The target is a Knr4/Smi1-like domain-containing protein from Planctomycetia, possibly a single domain of it. The site is mostly loops beside a helix, and the binder is a 65-residue minibinder. All structures and binding effects here are computed, not measured.

Target sequence: MSIFEEIEQLLNDLDAFIAGGQPEAMVGAAESKLGVSFPPSFREYLVRWGNISCDDLEYYGLTRNGDFDKGGVPNCVWFTMSKRTTVGLPHSLIVFRNINDEEYLCIDTDQALDNDERKIAIWDNIEREISQTLDVNFADFLLEELTEISDDA

Starting binder: MMKKYMLYIIFGSDGMYNEKLFKLPEDATPEEIKARAREEMLRIWESHFKDKYSPEEATLEIEEV

Here is the predicted structure of the unmutated complex.
Amino acid sequence: MSIFEEIEQLLNDLDAFIAGGQPEAMVGAAESKLGVSFPPSFREYLVRWGNISCDDLEYYGLTRNGDFDKGGVPNCVWFTMSKRTTVGLPHSLIVFRNINDEEYLCIDTDQALDNDERKIAIWDNIEREISQTLDVNFADFLLEELTEISDDA
Amino acid sequence: MMKKYMLYIIFGSDGMYNEKLFKLPEDATPEEIKARAREEMLRIWESHFKDKYSPEEATLEIEEV
């Protein structure tokens, strides 16, 4: 079973919302708009599910609206672009989760892992800096977080 | 039993588009569904749009999914 099949099983068990996968052309447009390359795990997430949520947890991604200047939440392209301007978010970061506007969970495209994957960074939105970098890719992070939610249920 | 809804929230005349999925018990009345949709809109407005748009100008569209 692939990690994405494991994640999908957890999403189903949690009765999570899956917004709907987006075509590769939309993912490519998102990369072009942000000026970054998405790691394979995030690419797969966008193609499979678009964006997902479970109770109070909301993972940003792509939405049906292809106009990233007028797409709001939970569009990760719009949110990331907005925060580059408003809080000085580094160009390398893709925001996929917002925790009370106090912390952003991000993919850091400057921090390499094996297999073209990228590390997770935590942006401290109070201090306006990266406070932590995690040596895991997006899929591993998502699986771990959903597993913790499932165990606490 | 829970029913799932997609809420589309559009701020401004030029269309700042947002989406939110939520669920309510299947016996929720239309009034309860609209109240929940407004609550979700107000959270998004407060968090992201309070400095640019009025919440009274939001267009809400609700779709059962």

The binder's second strand initially pairs with the backbone of target Lys70, Gly72 and Val73. Its helix rests against target Val73, Trp78 and Phe79, and two of its lysines reach target Asp15 and Phe17. Each variant is made from the baseline, the best design so far.

## Variant 1: V65Q

One would expect V65Q to bind more tightly than the starting design. Neither valine nor glutamine at the binder's C-terminus makes a lasting target contact. Binder Asp14 gains packing on target Lys70, while binder Asn18 and Ile44 lose theirs on target Val73, which hardly explains the gain. V65Q joins the baseline.

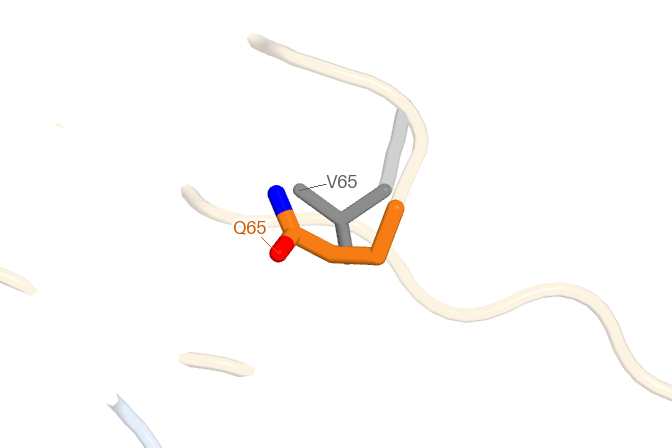
V65Q, with the old side chain gray and the new one orange; target residues, blue in close-ups, are too distant to appear. Only one of the repeated predictions is pictured each time, with dashes for its possible hydrogen bonds; the text counts only contacts that most of the models share.

## Variant 2: H48N

Predicted affinity after H48N is greatly reduced. His48, on the binder's helix, packs against target Val73 and Phe79, whereas asparagine only grazes these and Trp78. The smaller amide probably cannot cover this hydrophobic patch as the ring does. His48 stays.

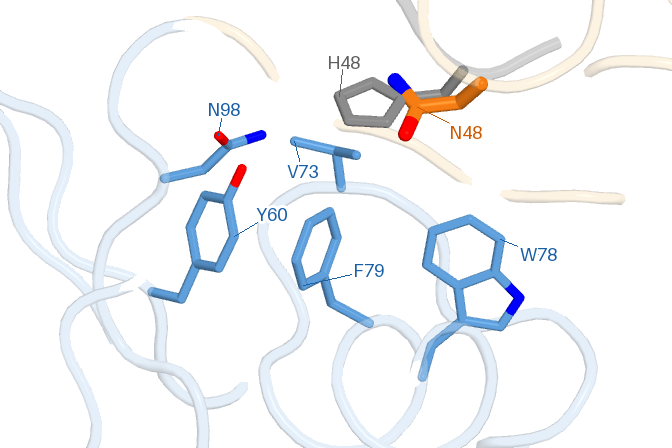
H48N near target Val73, Trp78 and Phe79.

## Variant 3: E19Q/L21E

After E19Q/L21E, the modelled binder holds on far more loosely than the baseline, and its pose shifts. On its second strand, Gln19 keeps the backbone bond to target Val73 but trades packing on Thr63 for Pro74 and a hydrogen bond to Asn51. Binder Leu21 lies on target Phe17 and Ala19, while glutamate instead bonds to Ser53. The new polar contacts apparently fail to repay the lost packing, and both substitutions are dropped.

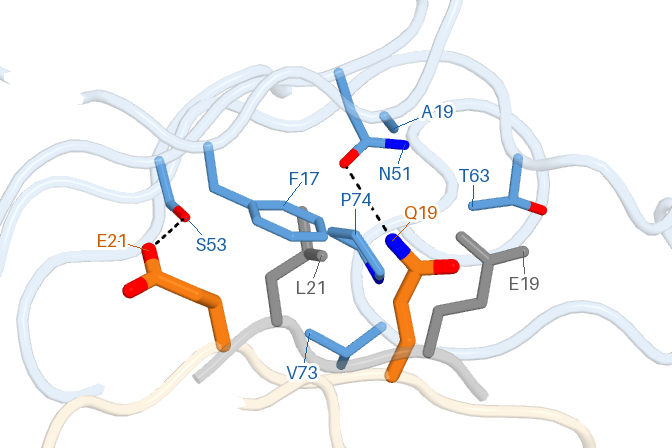
E19Q/L21E among target Phe17, Ala19, Asn51, Ser53 and Thr63.

## Variant 4: H48N/I62V

H48N/I62V is expected to bind more weakly than the baseline. Binder Asn48 packs on target Trp78 in place of Val73 and Phe79, and position 62, on the third strand, stays out of contact. Binder Tyr8 and Tyr17 lose target Arg64, while binder Lys20 and Lys23 gain salt bridges to target Glu58 and Asp55, perhaps softening the loss seen with H48N alone. Neither substitution is kept.

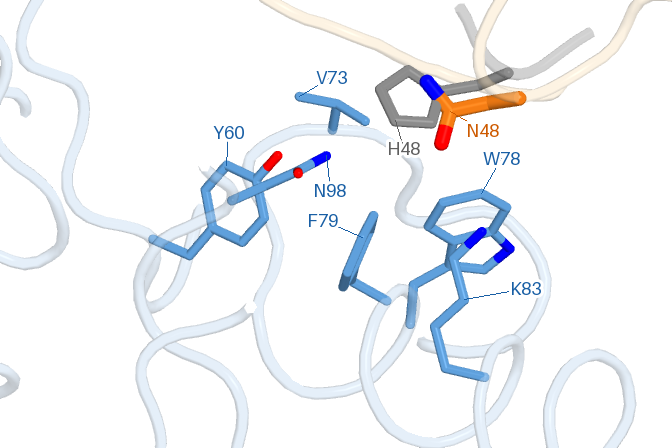
H48N beside target Val73, Trp78, Phe79 and Lys83.

## Variant 5: M2K

Computed affinity after M2K falls sharply. Position 2, on the binder's first strand, has no stable target contact with either residue, so the interface offers no explanation. Met2 stays.

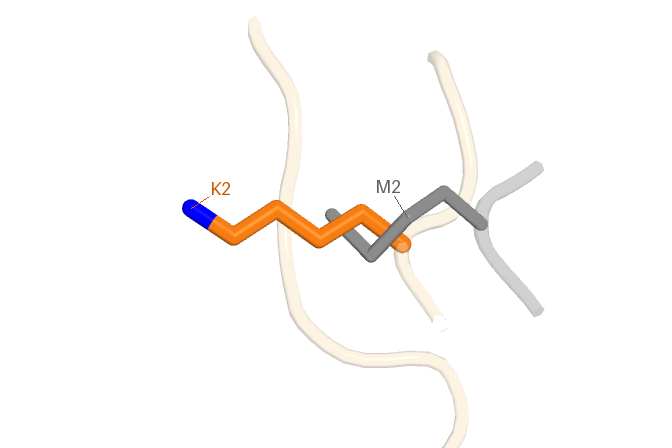
M2K, with no target residue near enough to draw.

## Variant 6: D14E

With D14E, the binder is predicted to hold on more loosely. Asp14, in a binder loop, packs on target Lys70 and forms a salt bridge with it. Glutamate keeps the packing but has a backbone hydrogen bond instead of the bridge, suggesting that the longer side chain misplaces the charge. Asp14 stays.

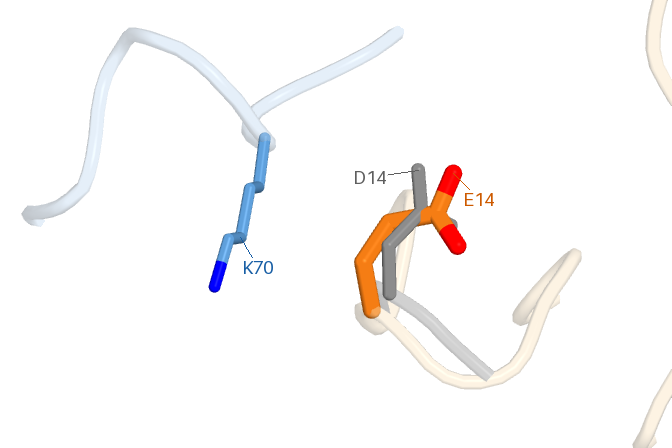
D14E next to target Lys70.

## Variant 7: Y17F/E19M

One would expect Y17F/E19M to bind more weakly. Both second-strand positions keep their backbone pairing. Binder Phe17 still packs on target Asn65 but lacks the hydroxyl that bonds to Arg64, and binder Met19 leaves target Thr63 for the target's own Phe17. Either loss could matter, and the pair is dropped.

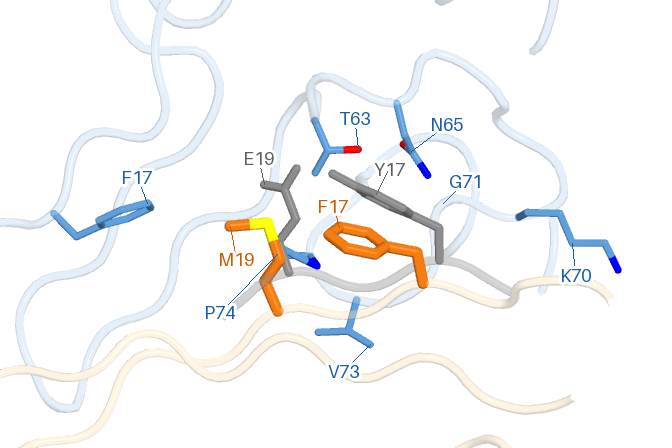
Y17F/E19M with target Phe17, Thr63, Asn65 and Val73.

## Variant 8: Y17Q/Y53R

Predicted affinity after Y17Q/Y53R is much lower. Binder Gln17 retains the backbone pairing but loses both target Arg64 and Asn65, which suggests that the aromatic ring matters. In a binder loop, Tyr53 brushes target Lys70 and arginine makes no lasting contact. Binder Asp14 also loses its salt bridge to that lysine. The baseline stands.

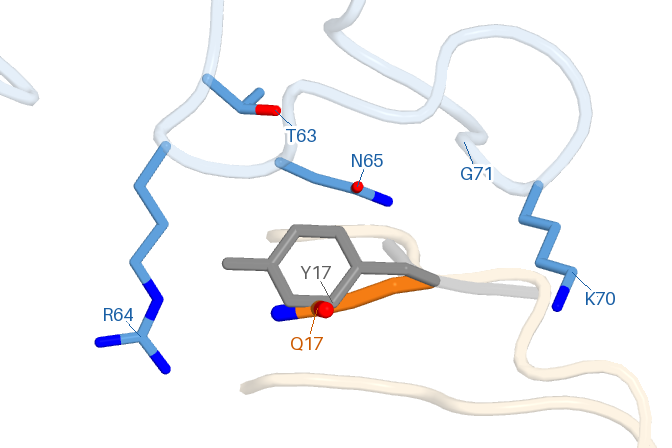
Y17Q near target Arg64, Asn65 and Lys70.

## Variant 9: M16Q/K23I

After M16Q/K23I, the modelled hold is far looser. On the binder's second strand, Met16 spans target Lys70 and Trp78; glutamine keeps the lysine and bonds to the Asp69 backbone but gives up the tryptophan. Binder Ile23 loses the salt bridge to target Asp15 and the packing on Phe17. Both losses plausibly contribute, and neither substitution is kept.

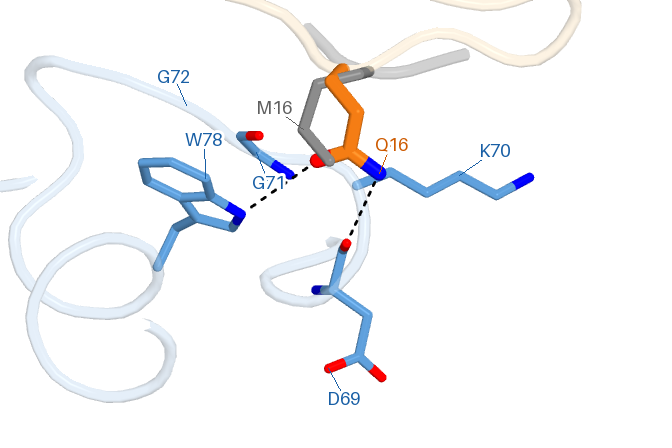
M16Q beside target Asp69, Lys70 and Trp78.

## Variant 10: Y17V/F49L

Y17V/F49L is expected to bind much more weakly. Binder Val17 keeps only the backbone pairing, presumably being too short for target Arg64 and Asn65. On the binder's helix, Leu49 packs on target Trp78 as phenylalanine does. The contacts point toward position 17 without isolating it, and both are dropped.

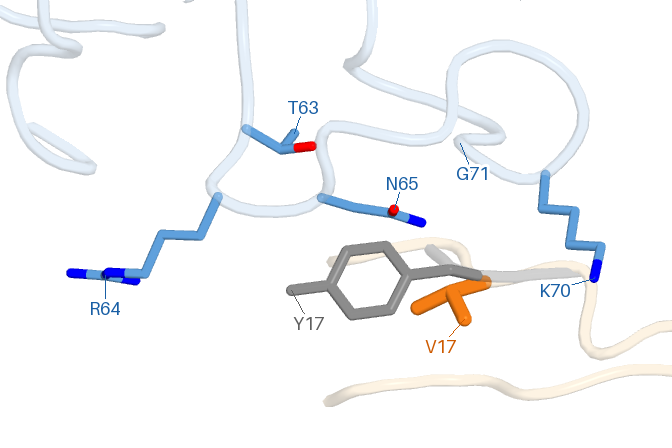
Y17V near target Thr63, Arg64 and Asn65.

## Variant 11: E19T/F49Y

Computed affinity after E19T/F49Y drops steeply. Binder Thr19 preserves the backbone bond to target Val73 but no longer packs on Thr63, while binder Tyr49 still meets target Trp78. Binder Tyr8 and Tyr17 also lose their contacts with target Arg64, so the damage may extend along the sheet. The baseline is unchanged.

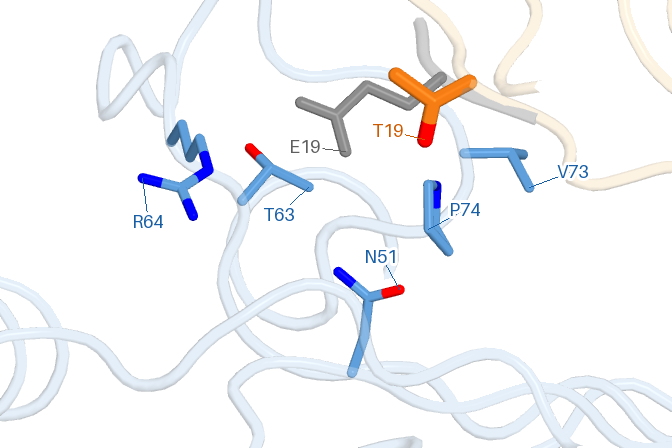
E19T among target Asn51, Thr63, Arg64 and Val73.

## Variant 12: E19L

With E19L, the binder is predicted to hold on far more loosely, and no reliable pose emerges. Every replacement of binder Glu19 has now fared worse, this one without a second substitution. Glutamate's shape and charge together may suit the spot by target Thr63, near Arg64. Glu19 stays.

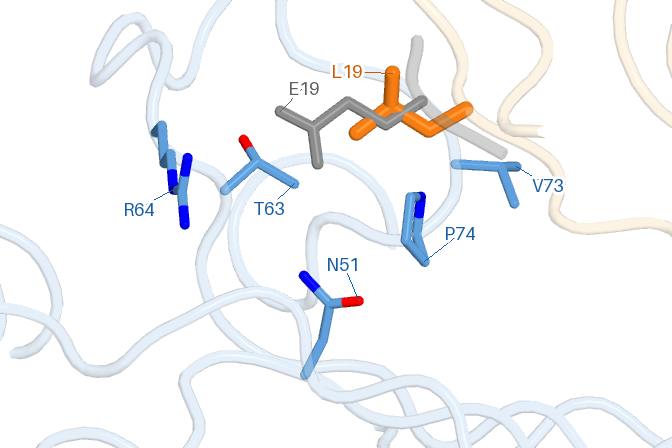
E19L near target Thr63, Arg64 and Val73.

## Variant 13: N18S/F22P

One would expect N18S/F22P to bind far more weakly, and its placement on the target is uncertain. Binder Asn18 packs on target Gly72 and bonds to the Val73 backbone, which serine may be too short to do. Binder Phe22 only skims target Phe17, but proline lacks a backbone NH and could disrupt the second strand. Both are discarded.

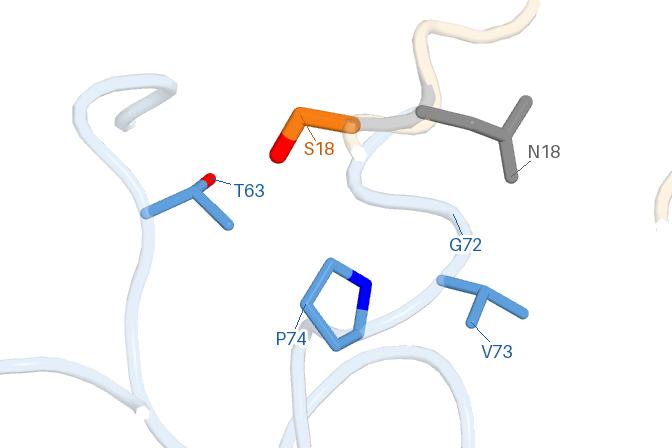
N18S, overlaid on the earlier design's pose, beside target Gly72 and Val73.

## Variant 14: M6Q/F49H

Predicted affinity after M6Q/F49H is improved. Position 6, on the binder's first strand, grazes target Ala19 before and after. Binder His49 keeps the packing on target Trp78, and binder Ile44 regains target Val73. A smaller, more polar ring may let the helix settle better, although neither substitution is tested alone. Both enter the baseline.

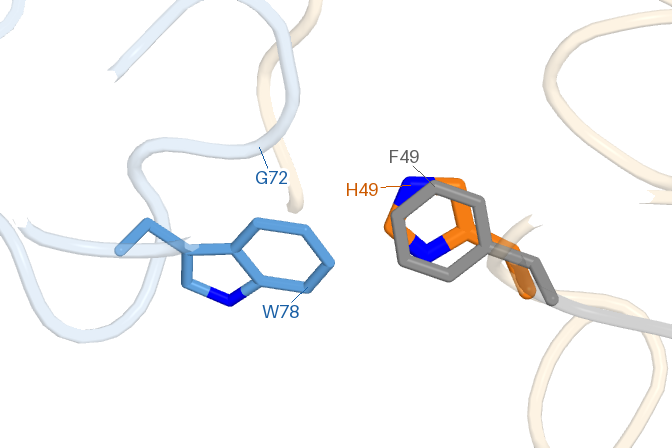
F49H with target Gly72 and Trp78.

## Variant 15: S47E/K52E

After S47E/K52E, the modelled binder holds on about as tightly as the baseline. On its helix, Ser47 has no lasting contact, whereas glutamate reaches target Asn98 with a hydrogen bond. In the following loop, K52E removes a positive charge near target Lys70. Both look helpful, yet bring no net gain and are not kept.

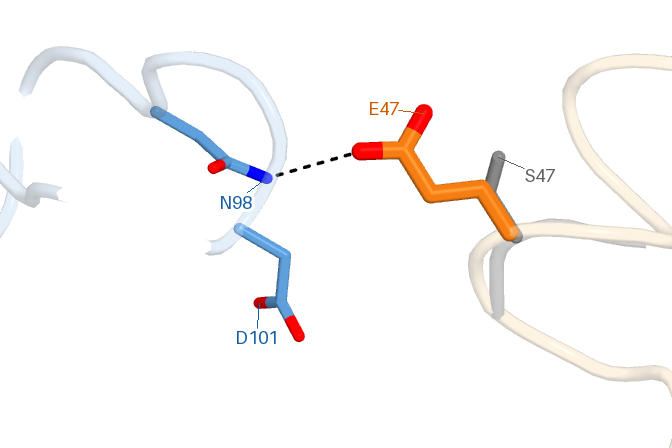
S47E near target Asn98 and Asp101.

## Variant 16: Y8F/S47E

Y8F/S47E is expected to bind about as tightly as the baseline. On the binder's first strand, Phe8 packs on target Arg64 as tyrosine does, so the ring may suffice there. Binder Glu47 again bonds to target Asn98, while binder Tyr17 loses its bond to target Arg64. The baseline stands.

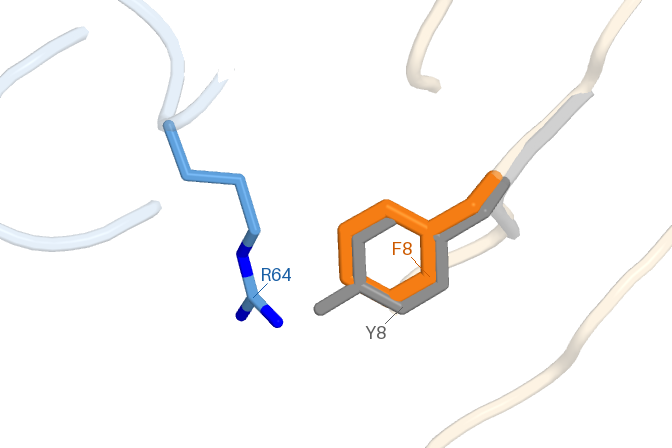
Y8F against target Arg64.

## Variant 17: R43P/S47E

Computed affinity after R43P/S47E rises. Position 43, on the binder's helix, has no stable target contact either way. Binder Glu47 bonds to target Asn98 despite lying near the like-charged Asp101, and binder Glu63 gains a salt bridge to target Arg64. Since the other S47E variants show no gain, proline may help by reshaping the helix, alone or together with glutamate. Both are carried forward.

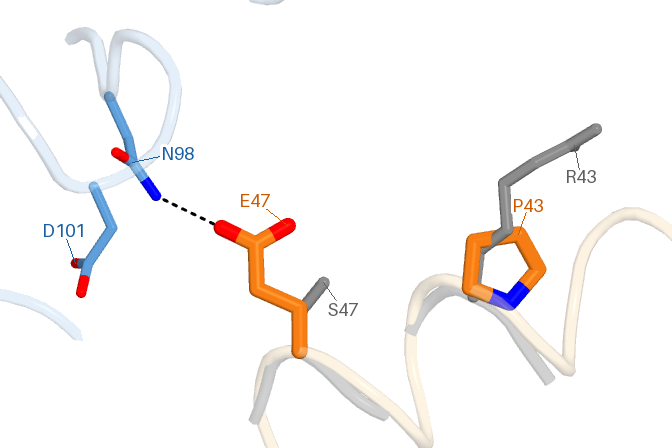
R43P/S47E with target Asn98 and Asp101.

## Variant 18: K4I/F22M

With K4I/F22M, the predicted hold is far looser. Lys4, on the binder's first strand, forms a salt bridge with target Asp15, bonds to the backbone of Asp15 and Ala16, and packs on Asp15 and Phe17. Isoleucine merely brushes that phenylalanine, as does binder position 22 before and after. Binder Gln65 also loses a bond to the backbone of target Ile18. Losing the lysine is the likelier cause, and neither substitution is kept.

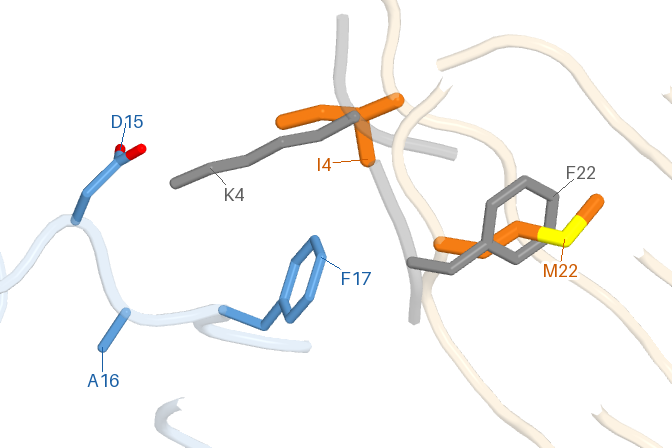
K4I/F22M near target Asp15, Ala16 and Phe17.

## Final design and target preferences

The best design is variant 17, carrying M6Q/R43P/S47E/F49H/V65Q. It is predicted to bind far more tightly than the starting design, with a confidently modelled interface.

Final binder: MMKKYQLYIIFGSDGMYNEKLFKLPEDATPEEIKARAREEMLPIWEEHHKDKYSPEEATLEIEEQ

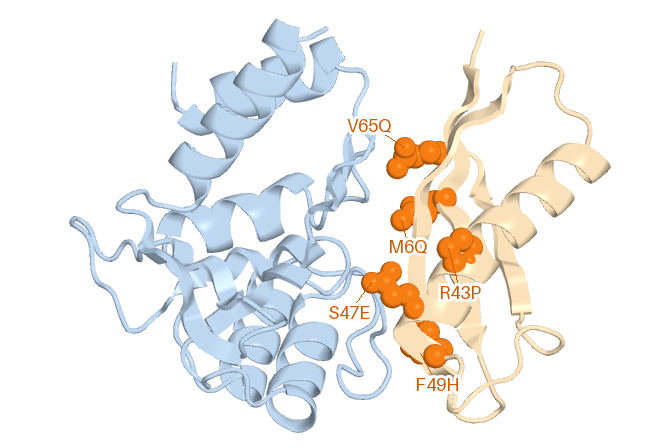
The final complex, with the target pale blue, the binder pale orange and side chains changed from the start as orange spheres.

The predictions favor a binder strand paired with target Lys70, Gly72 and Val73. Along it, they favor binder Met16 on target Trp78, Tyr17 reaching target Arg64 and Asn65, Asn18 bonding to the target backbone, and Glu19 on target Thr63. On the binder's helix, they favor histidine at 48 over target Val73 and Phe79, and at 49 against target Trp78. At the edges, they favor the short Asp14 for target Lys70, and Lys4, Lys23 and the nonpolar Leu21 around target Asp15 and Phe17. Much of this rests on paired substitutions, including the benefit of Pro43 with Glu47.

The predictions disfavor replacing binder Glu19, shrinking His48 or Tyr17, lengthening Asp14, putting proline in the pairing strand, and trading hydrophobic packing for new hydrogen bonds. They also disfavor lysine at binder position 2, even though it makes no steady contact with the target.